Engineer: The target is a MoaD/ThiS family protein from the TACK group of archaea. Its site spans several strands, the neighbouring loops and a little of a helix, and the binder is a 63-residue minibinder.

Target: MPKVNVNYFANLRELMGVREEKYKVKEGTTLADLLLTHIPNKHPKVSERWKIQVFEIEGGEIKYERDGTPSLKYLVLINGISYTSIREGKKRPGLRYKLKDGDDISILPPVGGG

Starting binder: SEMERVMATFPPNVRQIFLFLLKNKKEIDAGDPILIKLLRSFVKTNPEYSELFYKVFQKVLNQ

A model of the two together, with the target as the first chain:
Amino acid sequence: MPKVNVNYFANLRELMGVREEKYKVKEGTTLADLLLTHIPNKHPKVSERWKIQVFEIEGGEIKYERDGTPSLKYLVLINGISYTSIREGKKRPGLRYKLKDGDDISILPPVGGG
Amino acid sequence: SEMERVMATFPPNVRQIFLFLLKNKKEIDAGDPILIKLLRSFVKTNPEYSELFYKVFQKVLNQ
């Protein structure tokens, strides 16, 4: 079972009540699964606020891209690399990136707009 | 300023990460271990943009 670390910053630290935490996930678990399921399931009291803060919302629901993955408001780094930049051959898995044991994931708010 | 000019050449995601770290410079200089880990990891994996990070965060990065 991969063990991954999640780092929270700014208002997410207050929302989640911790600065970092570890997740044990089954083999094949994706970054999308972590963000949509594992993190909010560990924090049921704030799961709706987590979703509203981290994801783009359309019509009261999480907005999904054409590829079926959620649209994020926040920046997500895996071991210092934006998830959008990671490659598997010529393709980029994006949020379908499969989590690996020892992955260090940072979830940062966007800056500038207030 | 020269920092703003260099920052404008960054891809949007790199610029946002730099601005986030800059906003937290006091905490980084004070030794926040999670912010320092993030800064070091980002510079290591994004060397083509690292020069401005080294200049701005030299207290932590030039050790």

How do the two meet?

Analyst: All structures and binding effects here are computed, with no binder made or measured. Binder helices 2 and 3 cover a hydrophobic patch formed by target F9, L77, L108, P109 and V111, with polar contacts around it. I compare each candidate with the parent sequence, meaning the best design so far. Residues belong to the binder unless I say target.

Engineer: Does the F42→T variant hold on to the target more tightly?

Analyst: Seemingly not; its predicted grip stays similar, so F42 stays. This helix 3 phenylalanine only grazes target L77 and G80, and threonine makes no lasting contact. A few contacts shift elsewhere, but the ring appears to contribute little.

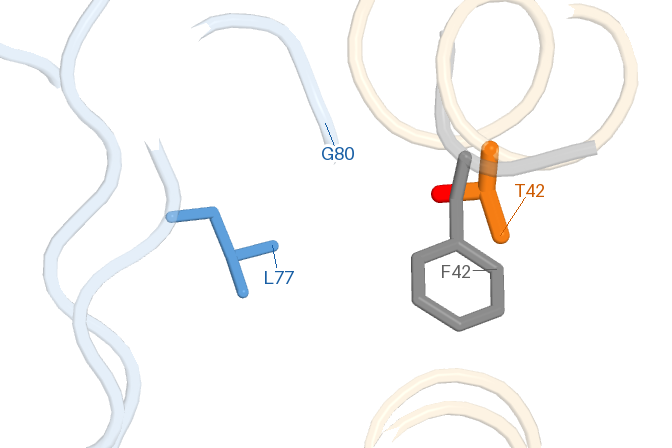
F42→T near target L77 and G80, with the old side chain gray, the new one orange and target residues blue. Throughout, dashed lines are the polar contacts of just the one model drawn; the text follows the consensus of the predictions, so the two can differ.

Engineer: What does I17→F do to binding?

Analyst: It weakens predicted binding and is dropped. I17, in helix 2, rests against target L77. The phenylalanine variant cannot be placed reliably, so crowding by the larger ring is only a guess.

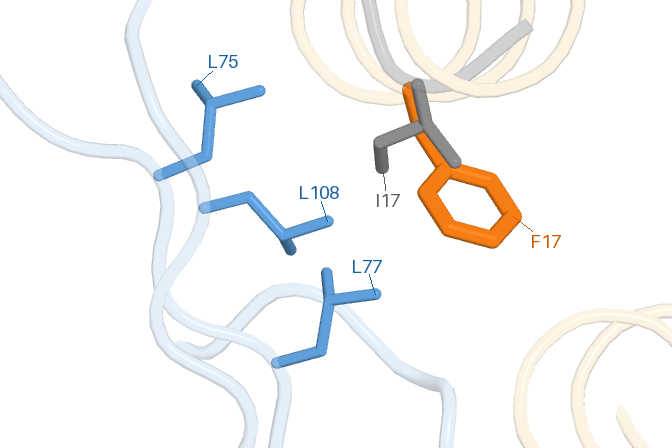
I17→F with target L75, L77 and L108.

Engineer: Does Q16→M do anything to binding at all?

Analyst: Not really; it is predicted to be neutral, and Q16 remains. This helix 2 glutamine hydrogen-bonds to the backbone of target V111, while methionine lies against that residue. Nonpolar contact may make up for the lost bond.

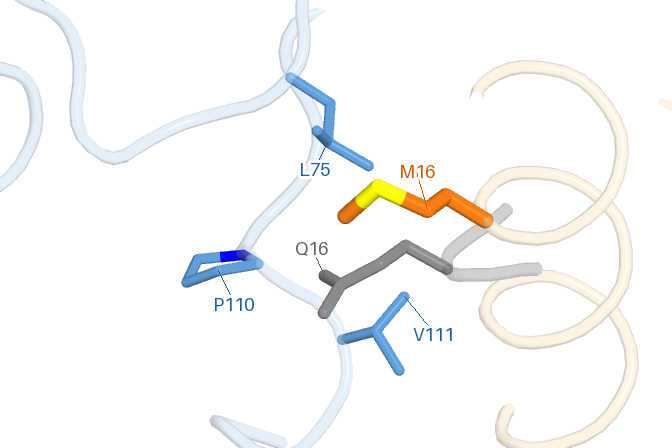
Q16→M with target L75, P110 and V111.

Engineer: Does T45→F give a tighter hold?

Analyst: Apparently not; the modelled grip is similar, so the parent sequence stands. T45, in helix 3, touches target I81 and hydrogen-bonds to the backbone of target G80. Phenylalanine keeps only the first contact, and S41 also loses its bonds to the target backbone, suggesting that these bonds are dispensable or compensated.

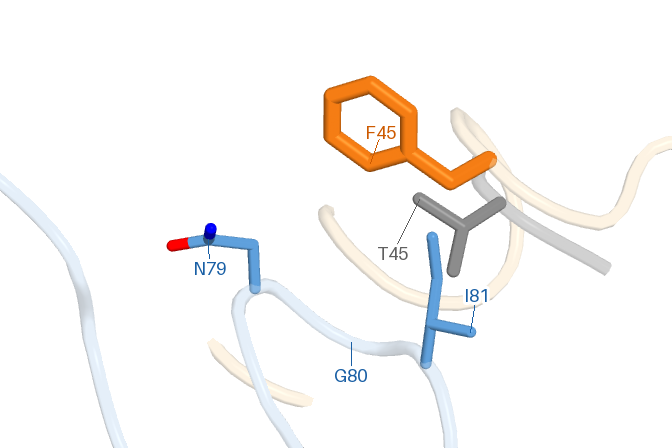
T45→F with target N79, G80 and I81.

Engineer: What happens to binding with Q16→G?

Analyst: It is predicted to weaken, so glutamine is kept. There is no trustworthy pose to explain why. Glycine has no side chain to reach target V111 and tends to destabilize helices, and either could matter.

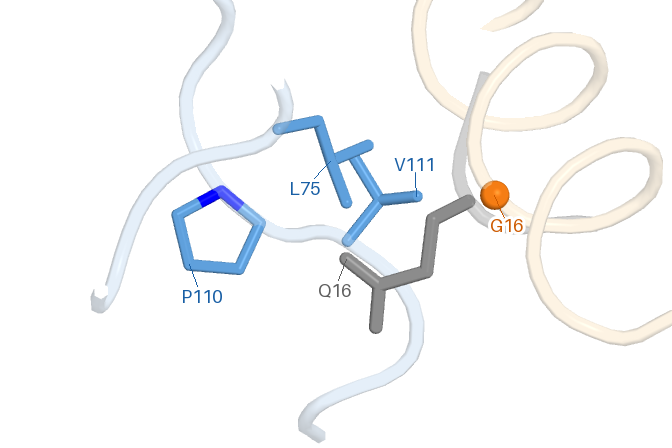
Q16→G with target L75, P110 and V111.

Engineer: Does K37→R affect binding at all?

Analyst: Yes, it strengthens predicted binding and enters the parent sequence. K37, in helix 3, hydrogen-bonds to target N7 and forms a salt bridge with target D104. Arginine keeps both and adds a bridge to target E20, probably because its broad guanidinium group can span both acids.

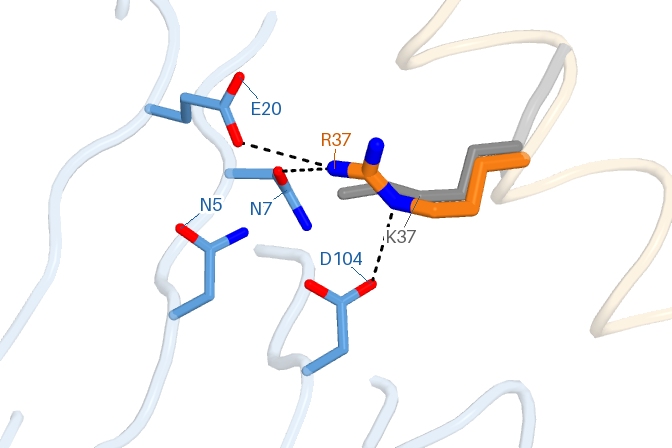
K37→R with target N5, N7, E20 and D104.

Engineer: Does the L19→V/S41→N variant hold on more tightly?

Analyst: Seemingly not; its computed grip is much the same, and neither replacement is kept. Valine in helix 2 meets target V111 as leucine did. Asparagine, like serine, only brushes target N79 and G80, and now also target D104. N13 gains a hydrogen bond to target S85 while T45 and N46 lose theirs to target G80, perhaps an even trade.

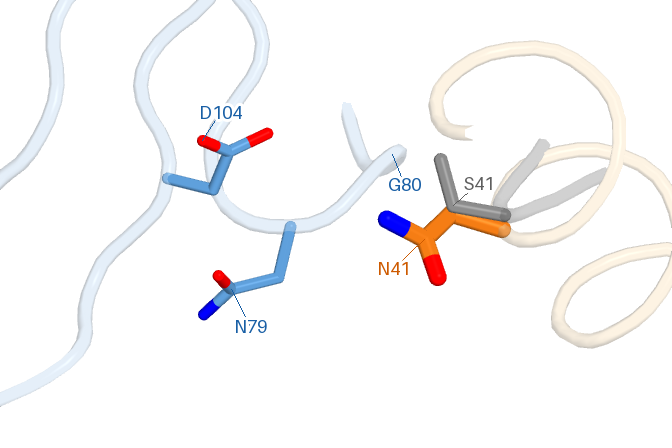
S41→N with target N79, G80 and D104.

Engineer: What does L35→Q do to binding?

Analyst: It weakens modelled binding, so leucine stays. Both side chains reach from helix 3 to target F9, so the contacts alone don't explain it. A polar amide is plausibly a poorer partner for that aromatic ring.

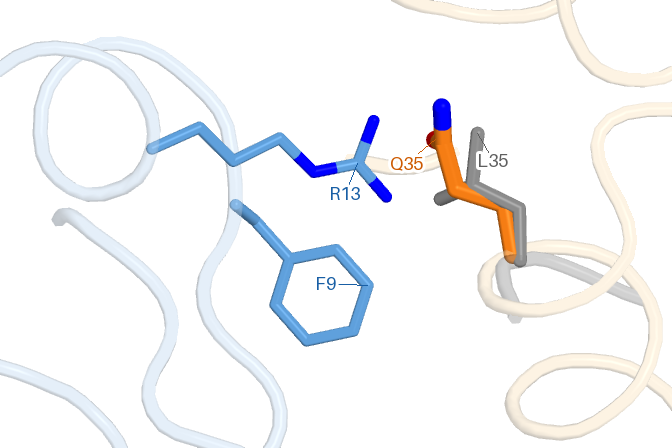
L35→Q with target F9 and R13.

Engineer: Does I17→T make any difference?

Analyst: Yes, predicted binding strengthens, and T17 is carried forward. Threonine still sits against target L77, while N13, a helical turn away, now touches target S82 and hydrogen-bonds to target S85. The smaller side chain may let helix 2 settle closer to that loop.

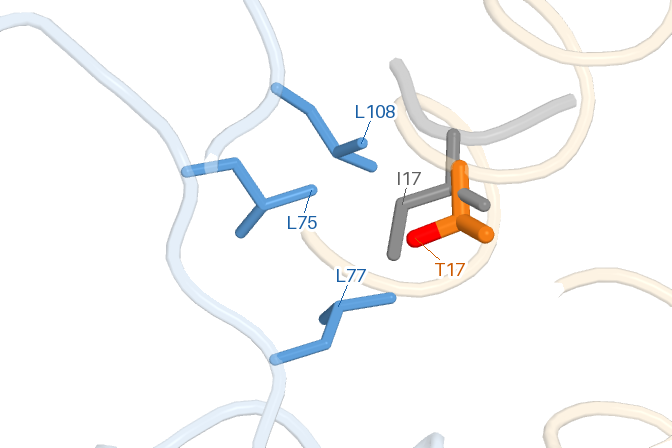
I17→T with target L75, L77 and L108.

Engineer: Does I34→E tighten the hold?

Analyst: Seemingly not; the expected grip is similar, and I34 remains. From helix 3, isoleucine contacts target N7, F9, R19 and E20. Glutamate still touches target F9 and forms salt bridges with target R13 and R19, but lies near the like charge of target E20. That repulsion, and the loss of the N13 bond to target S85, may cancel the gain.

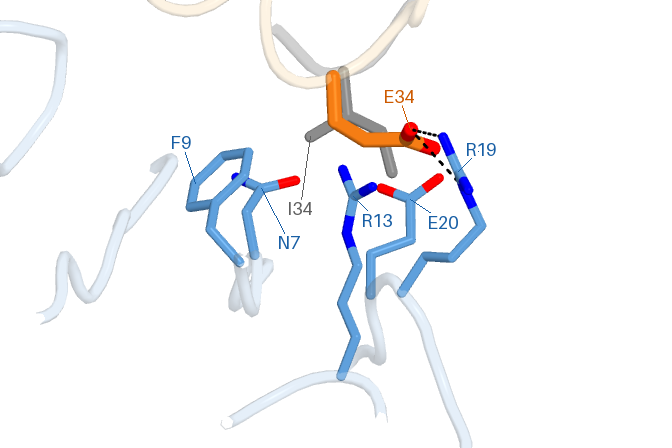
I34→E with target N7, F9, R13, R19 and E20.

Engineer: What does N13→D do to binding?

Analyst: It greatly strengthens predicted binding and joins the parent sequence. Asparagine touches target S82 and hydrogen-bonds to target S85. Aspartate lies against target L75 and S82 and hydrogen-bonds to target S82 and T84, while T17 gains contact with target L108 and L38 loses it. A carboxylate is a strong hydrogen-bond acceptor, which may suit this hydroxyl-rich loop.

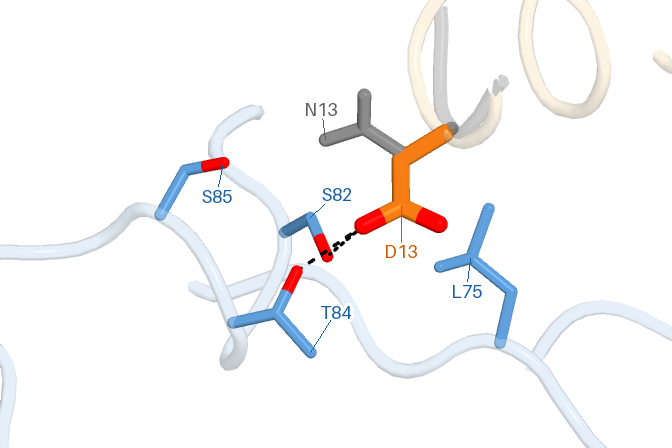
N13→D with target L75, S82, T84 and S85.

Engineer: Does F20→V do anything to binding?

Analyst: Yes, it sharply weakens computed binding, so F20 is retained. The ring extends from helix 2 to target F9, L108 and P109, whereas valine reaches only target L108 and V111. D13 also loses its bond to target S82, and T17 its contact with target L108. Valine is probably too small to cover the patch.

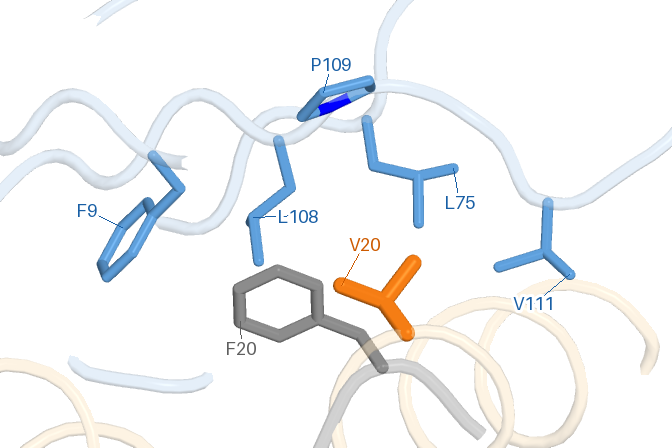
F20→V with target F9, L75, L108, P109 and V111.

Engineer: Does the F10→M/T45→A candidate hold on more tightly?

Analyst: By prediction, yes, and both replacements are carried forward. Position 10 lies in a loop, where neither residue makes lasting contact with the target. Alanine at 45 stays against target I81 but gives up the hydrogen bond to target G80. These contacts don't explain the gain, and neither replacement can take the credit alone.

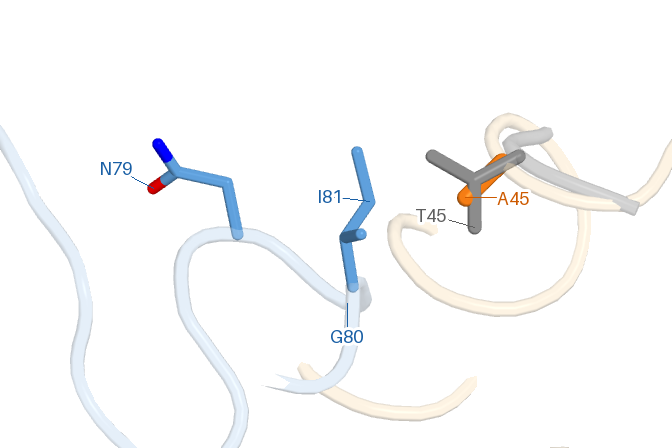
T45→A with target N79, G80 and I81.

Engineer: What does L19→I/A45→Y do to binding?

Analyst: It weakens predicted binding, and both are dropped. Position 19 still meets target V111 and position 45 target I81, but T17 loses touch with target L108. Either new shape might nudge the binder out of place. Bulk at 45 is not clearly the cause, since phenylalanine was tolerated there.

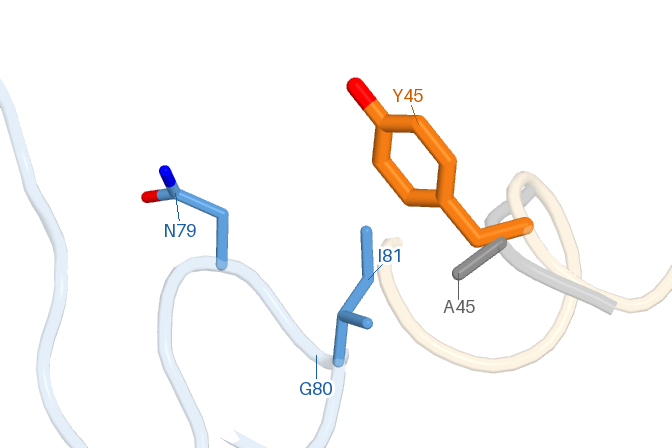
A45→Y with target N79, G80 and I81.

Engineer: Does R37→Y change binding at all?

Analyst: Yes, modelled binding is far weaker, so arginine stays. Tyrosine merely leans on target D104, giving up the hydrogen bond to target N7 and the salt bridges to target E20 and D104. New contacts from Q16 and L38 apparently cannot replace a positive charge beside those acids.

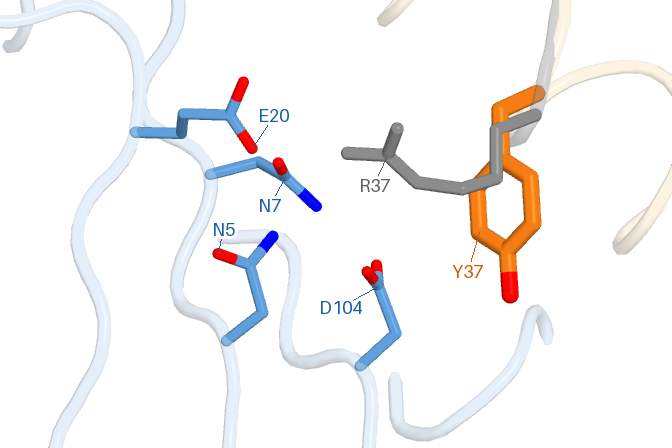
R37→Y with target N5, N7, E20 and D104.

Engineer: Does the T17→Y variant grip more tightly?

Analyst: Seemingly not; its predicted grip loosens greatly, and T17 remains. Tyrosine keeps threonine's contacts with target L77 and L108, adds target L75, V76 and S82, and hydrogen-bonds to target S82 and the backbone of target V76. Those extra contacts don't explain the loss. Since phenylalanine also fared worse, I infer that a large ring fits poorly here.

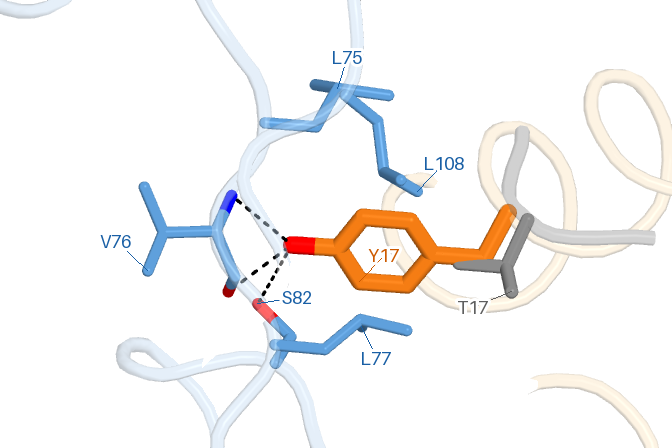
T17→Y with target L75, V76, L77, S82 and L108.

Engineer: What does L52→F do to binding?

Analyst: Nothing notable; computed binding holds steady, and the parent sequence is unchanged. Neither side chain at this helix 4 position stays in touch with the target. T17 loses contact with target L108 here too, so that contact alone seems not to be decisive.

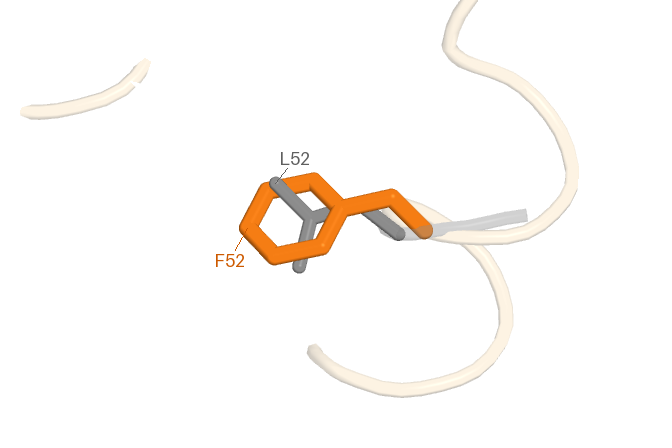
L52→F, with no target residue close enough to be drawn.

Engineer: Does D13→E do anything at all?

Analyst: Not really; it is predicted to be neutral, so D13 stays. In the current parent sequence, aspartate hydrogen-bonds to target S82 and S85. Glutamate rests against target L75 and S82 without those bonds, hinting that the shared negative charge matters more than any particular bond.

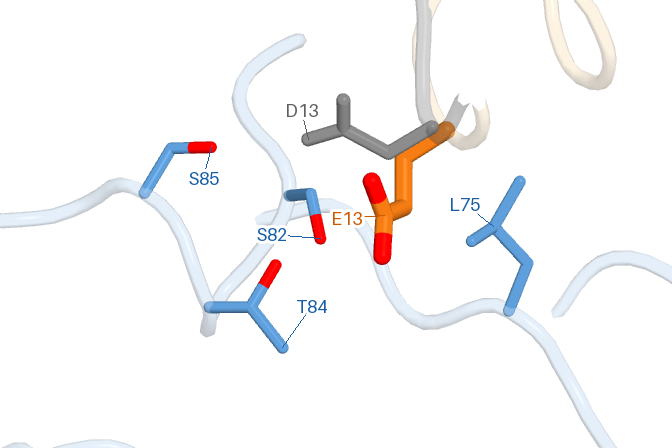
D13→E with target L75, S82, T84 and S85.

Engineer: Does the D13→N/Q16→R variant hold on more tightly?

Analyst: Seemingly not; its predicted grip is similar, and neither replacement is kept. Asparagine touches target L75 and S82, keeping a hydrogen bond to target S82 and trading target S85 for T84. Where glutamine now just touches target V111, arginine adds target L75 and a hydrogen bond to the backbone of target K73. That may offset the loss of aspartate, but no candidate isolates it.

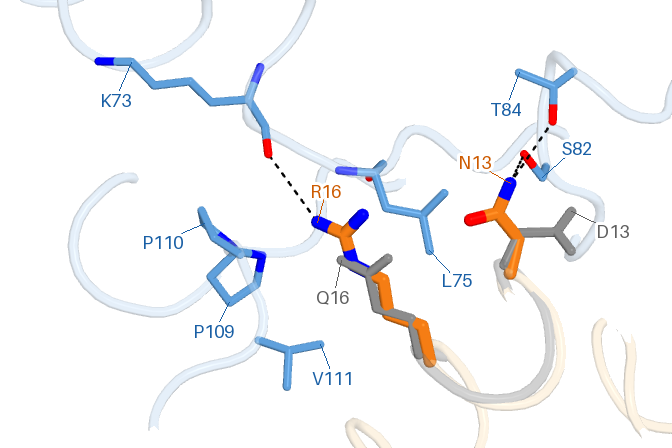
D13→N/Q16→R with target K73, L75, S82, T84, P109, P110 and V111.

Engineer: Which design is best overall?

Analyst: The one carrying F10→M/N13→D/I17→T/K37→R/T45→A. It is predicted to bind far better than the starting binder, and its interface is modelled with confidence.

Its sequence: SEMERVMATMPPDVRQTFLFLLKNKKEIDAGDPILIRLLRSFVKANPEYSELFYKVFQKVLNQ

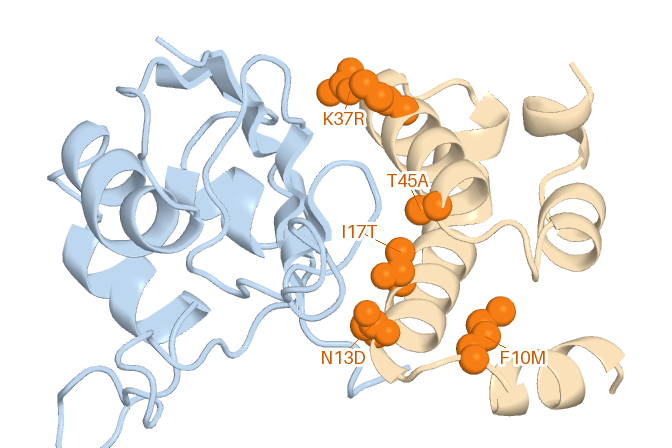
The whole final complex, with the target pale blue, the binder pale orange and side chains that differ from the start as orange spheres.

Engineer: So what does this target want from a binder?

Analyst: The predictions favor a hydrophobic centre with a charged residue on either side. In the centre, they favor a large ring at 20 over target F9, L108 and P109, leucine at 35 against target F9, and a compact threonine at 17 against target L77. On one side, arginine at 37 pairs with target E20 and D104. On the other, aspartate or glutamate at 13 faces the loop around target S82.

The rest is more forgiving. Glutamine or methionine serves at 16 beside target V111, and isoleucine or glutamate at 34. Position 45 accepts several side chains against target I81, though alanine's advantage appears only together with M10. The predictions argue against an aromatic ring at 17, glycine at 16, a small side chain at 20, a polar amide at 35 and losing the positive charge at 37.